Biochemist: The target is a cyclin-like domain-containing protein from Halobacteriales.

Target sequence: MEIPPTNPLEYLGRFASRLGCNDETERRARDLVEDATEASTHSGKHPVGIAASALYAAGKLTGEDLVQREVSEATDVSTVTIRNRYRELLTVADVD

Starting minibinder: SLSKEERKEELIEQWKILSRKMQKVIRENIKAMSVADIIKKIDFLDDVYNLLASNKPKEAVKLIKDFMKNNKVDEEVKKAMEELIKKIEQ

Here is the predicted structure of the unmutated complex.
Amino acid sequence: MEIPPTNPLEYLGRFASRLGCNDETERRARDLVEDATEASTHSGKHPVGIAASALYAAGKLTGEDLVQREVSEATDVSTVTIRNRYRELLTVADVD
Amino acid sequence: SLSKEERKEELIEQWKILSRKMQKVIRENIKAMSVADIIKKIDFLDDVYNLLASNKPKEAVKLIKDFMKNNKVDEEVKKAMEELIKKIEQ
């Protein structure tokens, strides 16, 4: 019996490929997810949504031309979810 | 003359110029910026994009002007905002 992935990191590679993100952006997104995992801020939240939002945030920090609509279309995650989760990810990461 | 869709695409291309300049300012100043400031700028960019993509360019102008009134804006970002406004108002 197959169980869908519960770890947001398992979605990042395929989403980054679909969106044409470079390796720097994908690495930054992994860092954001790992920071949130350490802070236990995504417990009970959908892993696909966390991965999509991490890529969105990472793209904005690395200079990609990503918008919420493009990420939503590539991941099937709503733009509302992406906006809410990316704010949470950045708040936890303390981008200092 | 441009179709409605071609006009929208032209404005979005101008928006990309603004977006890239704003993102550069964020990256160059990230240690001095609060997370709230970073989020405000990122949200602003996508809010403007959404208005343009929804064929609401006059509302986009209002949003940009309000942002410039209420926030300190780097000169290169301000010029990009003014060029987008100029393009919309043509």
């Amino acid at each position: 019996m197959e169980i869908p992935p519960t770890n947001p990191l398992e979605y990042l590679g395929r989403f980054a490929s679909r969106l044409g993100c470079n390796d720097e952006t994908e690495r930054r997104a992994r860092d954001l997810v790992e920071d949130a995992t350490e802070a236990s801020t995504h417990s009970g939240k959908h892993p696909v949504g966390i991965a999509a939002s991490a890529l969105y945030a990472a793209g904005k920090l690395t200079g990609e031309d990503l918008v919420q609509r493009e990420v939503s279309e590539a991941t099937d995650v709503s733009t509302v979810t992406i906006r809410n989760r990316y704010r949470e990810l950045l708040t936890v990461a303390d981008v200092d | 003359s441009l179709s409605k869709e071609e006009r929208k695409e032209e404005l979005i291309e101008q928006w990309k110029i603004l977006s890239r300049k704003m993102q550069k300012v964020i990256r160059e100043n990230i240690k001095a910026m609060s997370v709230a400031d970073i989020i405000k700028k990122i949200d602003f960019l996508d809010d403007v994009y959404n208005l343009l993509a929804s064929n609401k360019p006059k509302e986009a102008v209002k949003l940009i002007k309000d942002f410039m009134k209420n926030n300190k804006v780097d000169e290169e970002v301000k010029k990009a905002m003014e060029e987008l406004i100029k393009k919309i108002e043509q």

Structural biologist: Every structure and change in binding described here is a computed prediction, not a measurement.

Biochemist: The first trial is I39Y, in the binder's second helix. I39 rests against target R87 and makes a backbone hydrogen bond to Y86. Is the swap affinity-enhancing, affinity-reducing or neutral?

Structural biologist: Strongly affinity-reducing, by prediction. The tyrosine keeps both contacts and also leans on Y86, while binder V35 reaches target T91. The contacts don't explain the drop, though the ring may be too bulky here.

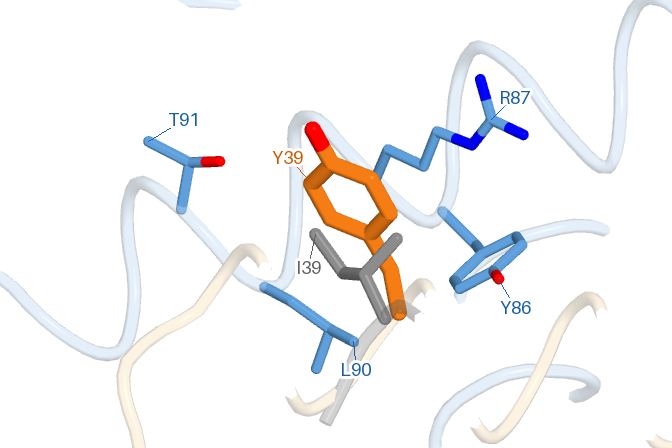
I39Y beside target Y86 and R87, with the old side chain gray, the new one orange and target residues blue. In every panel, a dashed line is a polar contact in that particular model; a bond that most other predictions lack is treated as absent in the text.

Biochemist: Binder D46, in the same helix, forms a salt bridge with target K60, hydrogen-bonds to Y56 and the Q68 backbone, and nestles against Y56, V67 and Q68. With D46S, does the binder hold on any differently?

Structural biologist: Yes, it is predicted to lose some hold. Serine trades that whole network for a hydrogen bond to target R83, probably because it is short and uncharged.

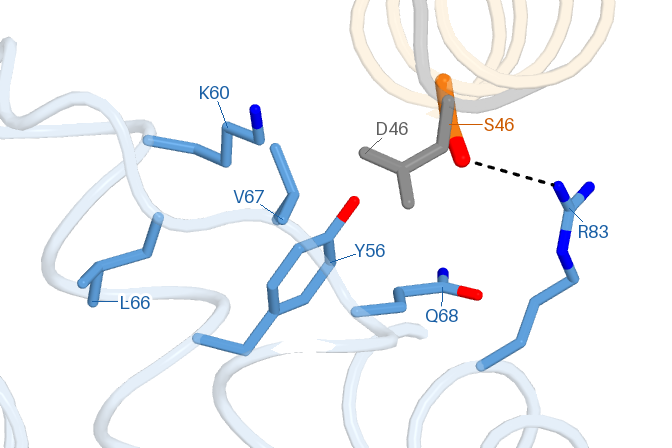
D46S with target Y56, K60, V67, Q68 and R83.

Biochemist: Binder Y49, also in the second helix, lies against V67 in a target loop. Does Y49R favour binding or disfavour it?

Structural biologist: It heavily disfavours it in the model. Arginine still touches V67 and pairs with target E70, but sits near the positive R69, and binder R20 loses its salt bridge to target D65. An uncharged ring likely suits this spot better.

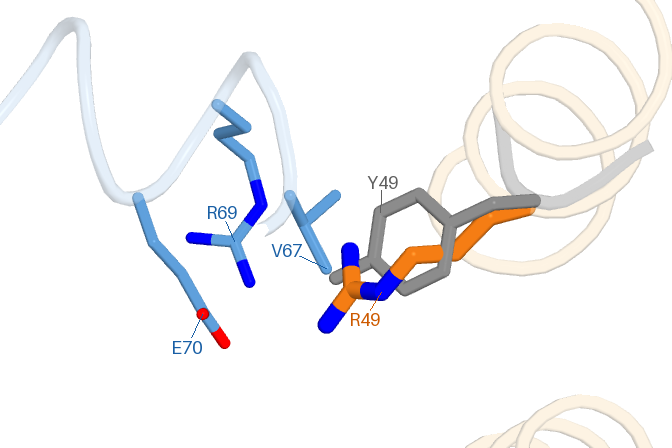
Y49R with target V67, R69 and E70.

Biochemist: In the binder's first helix, Q23 touches target K60 and G63. Is Q23L likely to strengthen binding?

Structural biologist: No, the prediction is about neutral, so the starting design remains the running best. Leucine touches K60 and D65 instead, suggesting that glutamine's amide is dispensable.

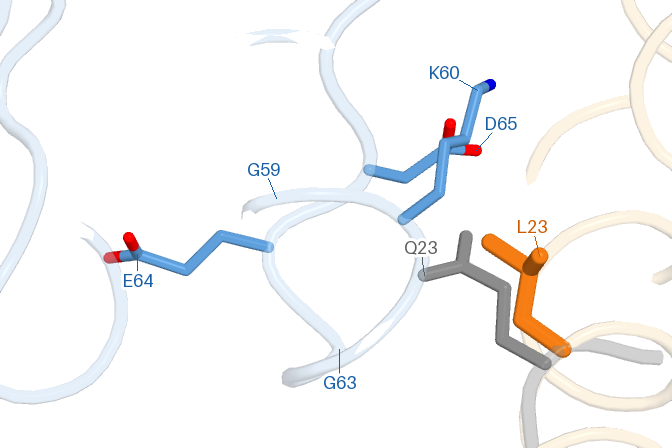
Q23L with target K60, G63 and D65.

Biochemist: N50, in the binder's second helix, only grazes target R83. Would N50L bind any differently from the running best?

Structural biologist: Yes, it is expected to bind more weakly. Leucine finds no lasting partner, and two contacts disappear elsewhere: binder W15 with target V67, and binder R20 with target D65. The effect may be an indirect shift in how the binder sits.

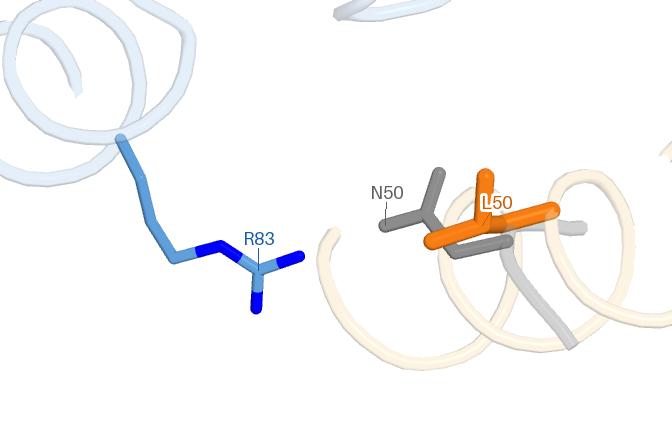
N50L near target R83.

Biochemist: Back at binder Q23, which lies against target K60 and G63, how would you classify Q23M?

Structural biologist: As affinity-enhancing in the prediction, and it becomes the running best. Methionine touches only K60, and binder D46 loses its hydrogen bond to the target's Q68 backbone, so the contacts offer no clear explanation. A flexible, nonpolar chain may fit well along lysine's hydrocarbon stem.

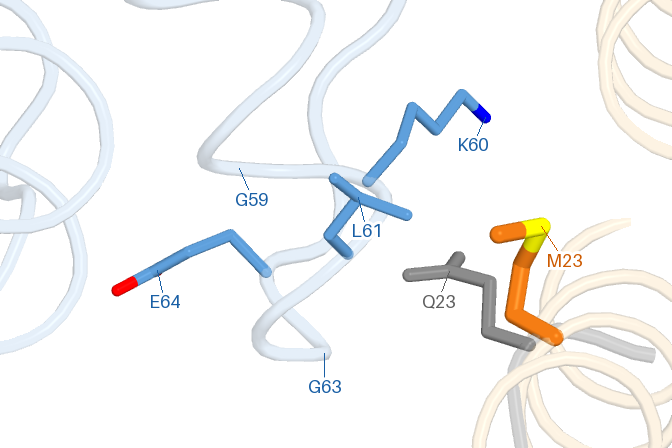
Q23M with target K60, L61 and G63.

Biochemist: K41, in the binder's second helix, has no consistent contact with the target. Does K41P change the binder's hold?

Structural biologist: Yes, the modelled hold weakens. Proline makes no contact either, but binder I39 loses its backbone hydrogen bond to target Y86, and binder V35 shifts from target D94 to T91. Proline lacks the backbone hydrogen a helix needs, so it probably distorts the one carrying those residues.

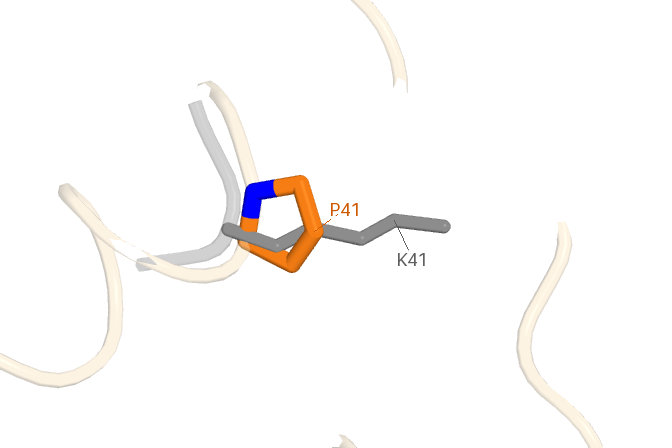
K41P, with no target residue near enough to be drawn.

Biochemist: Binder V35, earlier in that helix, sits against target L90 and D94. Does V35H favour binding or disfavour it?

Structural biologist: The prediction disfavours it. Histidine touches L90 and T91 and hydrogen-bonds to the backbone of both. Those bonds may not repay the cost of taking a polar ring out of water, whereas valine is a natural partner for leucine.

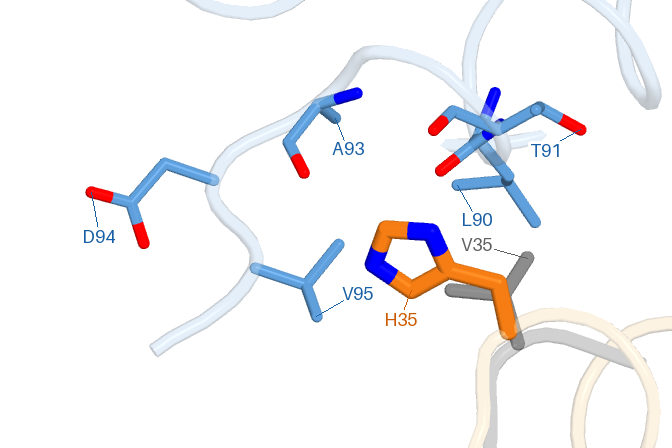
V35H with target L90, T91 and D94.

Biochemist: R20, in the binder's first helix, forms a salt bridge with D65 in the target loop. Is R20K likely to strengthen binding?

Structural biologist: No, it is predicted to weaken it. Lysine keeps the charge but makes no dependable contact. Arginine's longer reach and broad, hydrogen-bonding tip seem necessary to hold that aspartate.

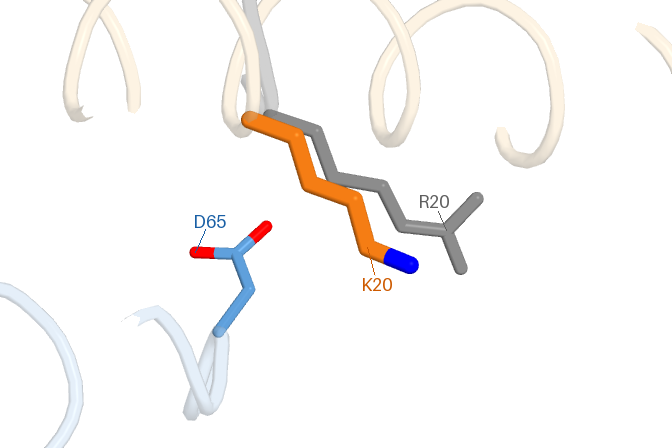
R20K near target D65.

Biochemist: Binder M23 rests on target K60. Would M23R bind any differently from the running best?

Structural biologist: Yes, far more weakly, as modelled. Arginine touches K60, G63 and D65, bridges to D65 and hydrogen-bonds to the G63 and E64 backbones. Elsewhere, binder I30 meets target L61, and binder D43 fits less closely against target R83. But the new positive charge sits beside K60, and that repulsion may outweigh the added contacts.

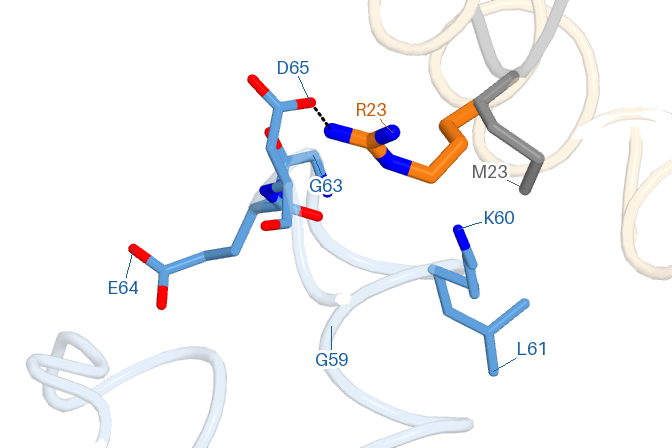
M23R with target K60, G63, E64 and D65.

Biochemist: In the running best, binder D46 touches target Q68 and forms a salt bridge with R83. Does D46H enhance affinity, reduce it or leave it alone?

Structural biologist: It greatly reduces predicted affinity. Histidine touches and hydrogen-bonds to Q68, but the R83 bridge goes, as do the links from binder R20 to target D65 and binder I39 to target Y86. A bulky ring without negative charge probably fits poorly in these positively charged surroundings.

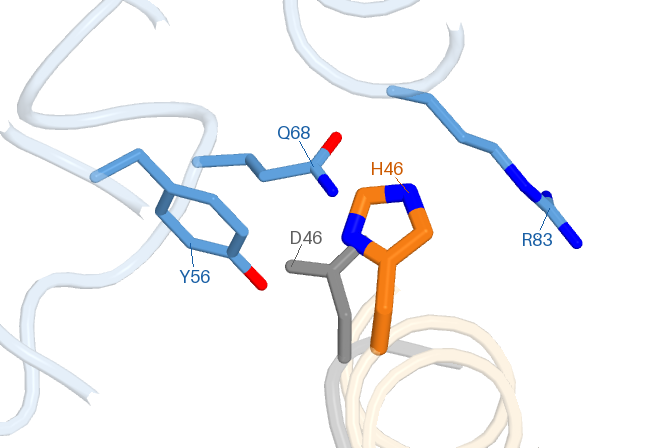
D46H with target Y56, Q68 and R83.

Biochemist: Take the same aspartate, with its contacts to target Q68 and R83. Does the binder hold on differently with D46E?

Structural biologist: Yes, it is predicted to hold on better, and the design with M23 and E46 becomes the running best. Glutamate lies against target Y56, V67 and Q68, hydrogen-bonding to Y56 and the Q68 backbone. It gives up the R83 bridge, and binder D43 sits less snugly against R83. The extra carbon likely lets the acid reach its hydrogen-bond partners more comfortably.

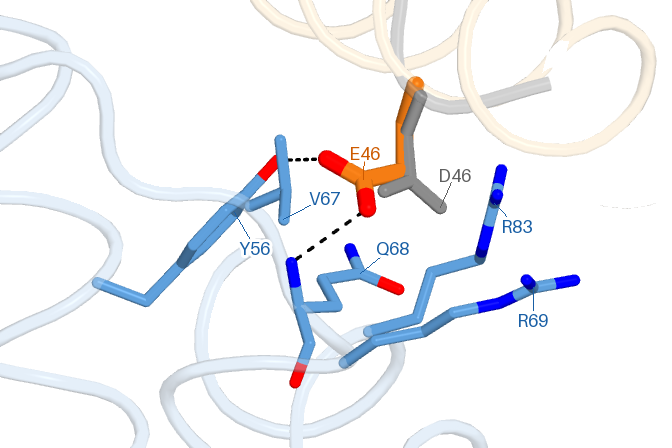
D46E with target Y56, V67, Q68 and R83.

Biochemist: Binder M23 still rests on target K60. Does M23L favour binding or disfavour it?

Structural biologist: Neither, the model suggests, so methionine stays. Leucine keeps the K60 contact, and binder R27 picks up target T62. Leucine roughly matches glutamine in the earlier background and methionine in this one, so methionine's advantage shouldn't be overstated.

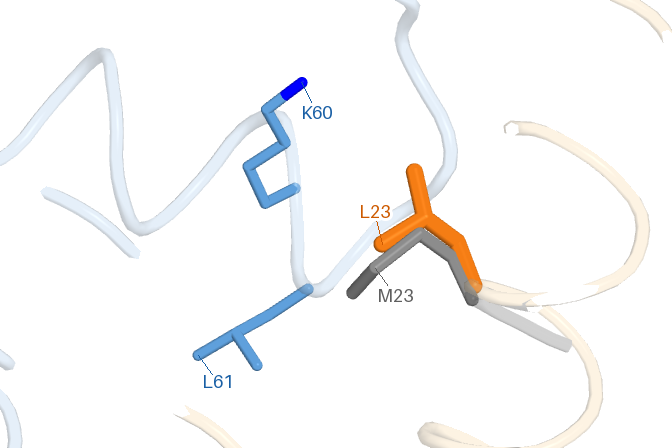
M23L with target K60 and L61.

Biochemist: Binder Y49 covers target V67. Is Y49K likely to strengthen binding?

Structural biologist: No, it is expected to weaken it greatly. Lysine still touches V67, and binder S19 gains a hydrogen bond to target D65, but binder R20 loses D65 and binder E46 loses V67. As with arginine, a flexible positive chain near target R69 seems a poor substitute for the ring.

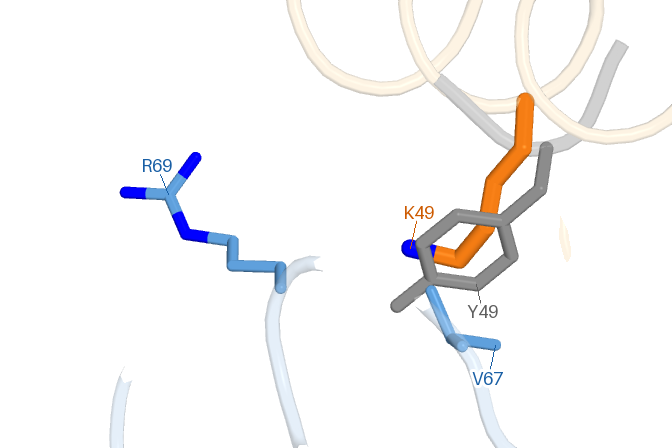
Y49K with target V67 and R69.

Biochemist: I42, in the binder's second helix, fits against target Y56, K60 and Y86. Would I42L bind any differently from the running best?

Structural biologist: Essentially no differently, by prediction, and isoleucine stays. Leucine keeps K60 and Y86 but loses Y56, while binder S19 hydrogen-bonds to K60 and binder M23 reaches target L61. Similar size and hydrophobicity probably matter more than the branching.

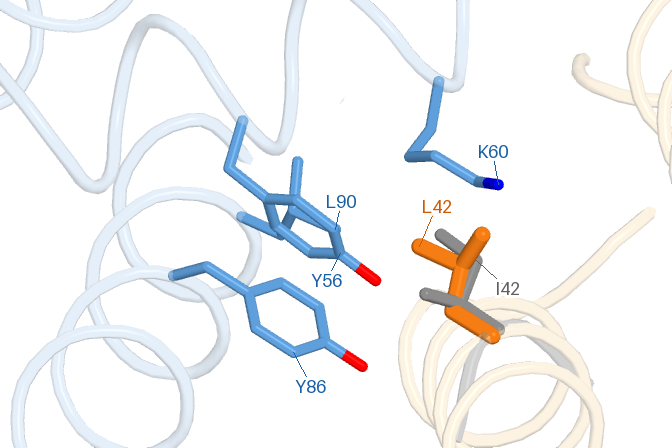
I42L with target Y56, K60 and Y86.

Biochemist: Binder E46 touches target Y56, V67 and Q68, with hydrogen bonds to Y56 and the Q68 backbone. How would you classify E46V?

Structural biologist: As sharply affinity-reducing in the model. Valine keeps only a touch on Q68, and binder R20 loses target D65, although binder R27 and I39 gain contacts with target G63 and L90, respectively. Valine's side chain cannot hydrogen-bond, and like serine and histidine it lacks the negative charge this site appears to prefer.

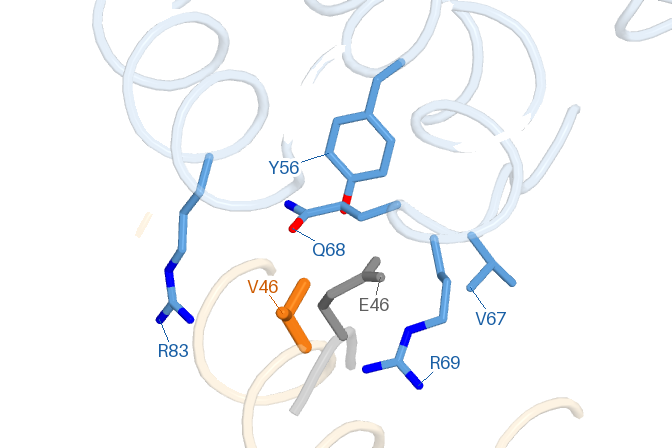
E46V with target Y56, V67 and Q68.

Biochemist: Which design comes out best overall?

Structural biologist: The one carrying Q23M and D46E. It is predicted to bind far better than the starting design, with a confidently modelled interface.

Final sequence: SLSKEERKEELIEQWKILSRKMMKVIRENIKAMSVADIIKKIDFLEDVYNLLASNKPKEAVKLIKDFMKNNKVDEEVKKAMEELIKKIEQ

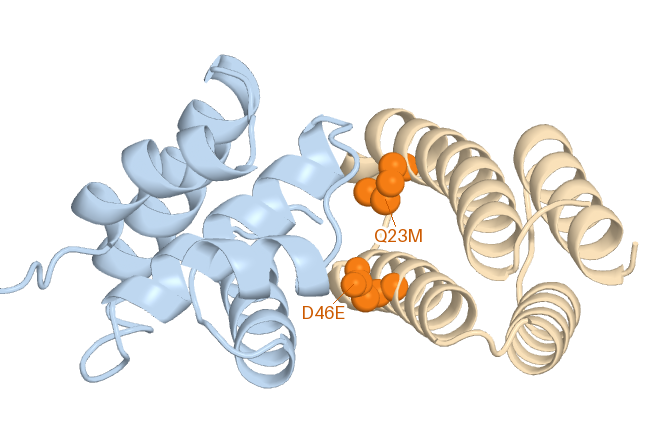
The final complex, with the target pale blue, the binder pale orange and the side chains that differ from the start as orange spheres.

Biochemist: So what does this target want from a binder?

Structural biologist: The predictions favour an acid at binder position 46, preferably glutamate, reaching target Y56 and the Q68 backbone. Binder D43 and D47 pair with target R83, and D43 also engages R87 and Y86, though neither aspartate is swapped in these trials.

Around those acids, the predictions favour compact hydrophobic binder residues: valine at 35 against target L90, isoleucine at 39 against Y86 and R87, and isoleucine or leucine at 42 against K60 and Y86. Position 23 suits an uncharged chain along target K60, with methionine or leucine serving. At the target loop, the preference is for tyrosine at binder 49, which shares V67 with binder W15, and arginine at binder 20 to hold D65.

The predictions argue against positive charge at binder 23 or 49, losing the acid at 46, lysine at 20, the rings tried at 35 and 39, leucine at 50 and proline within the second helix. Extra contacts alone are a poor guide, since several swaps add them and still lower predicted binding.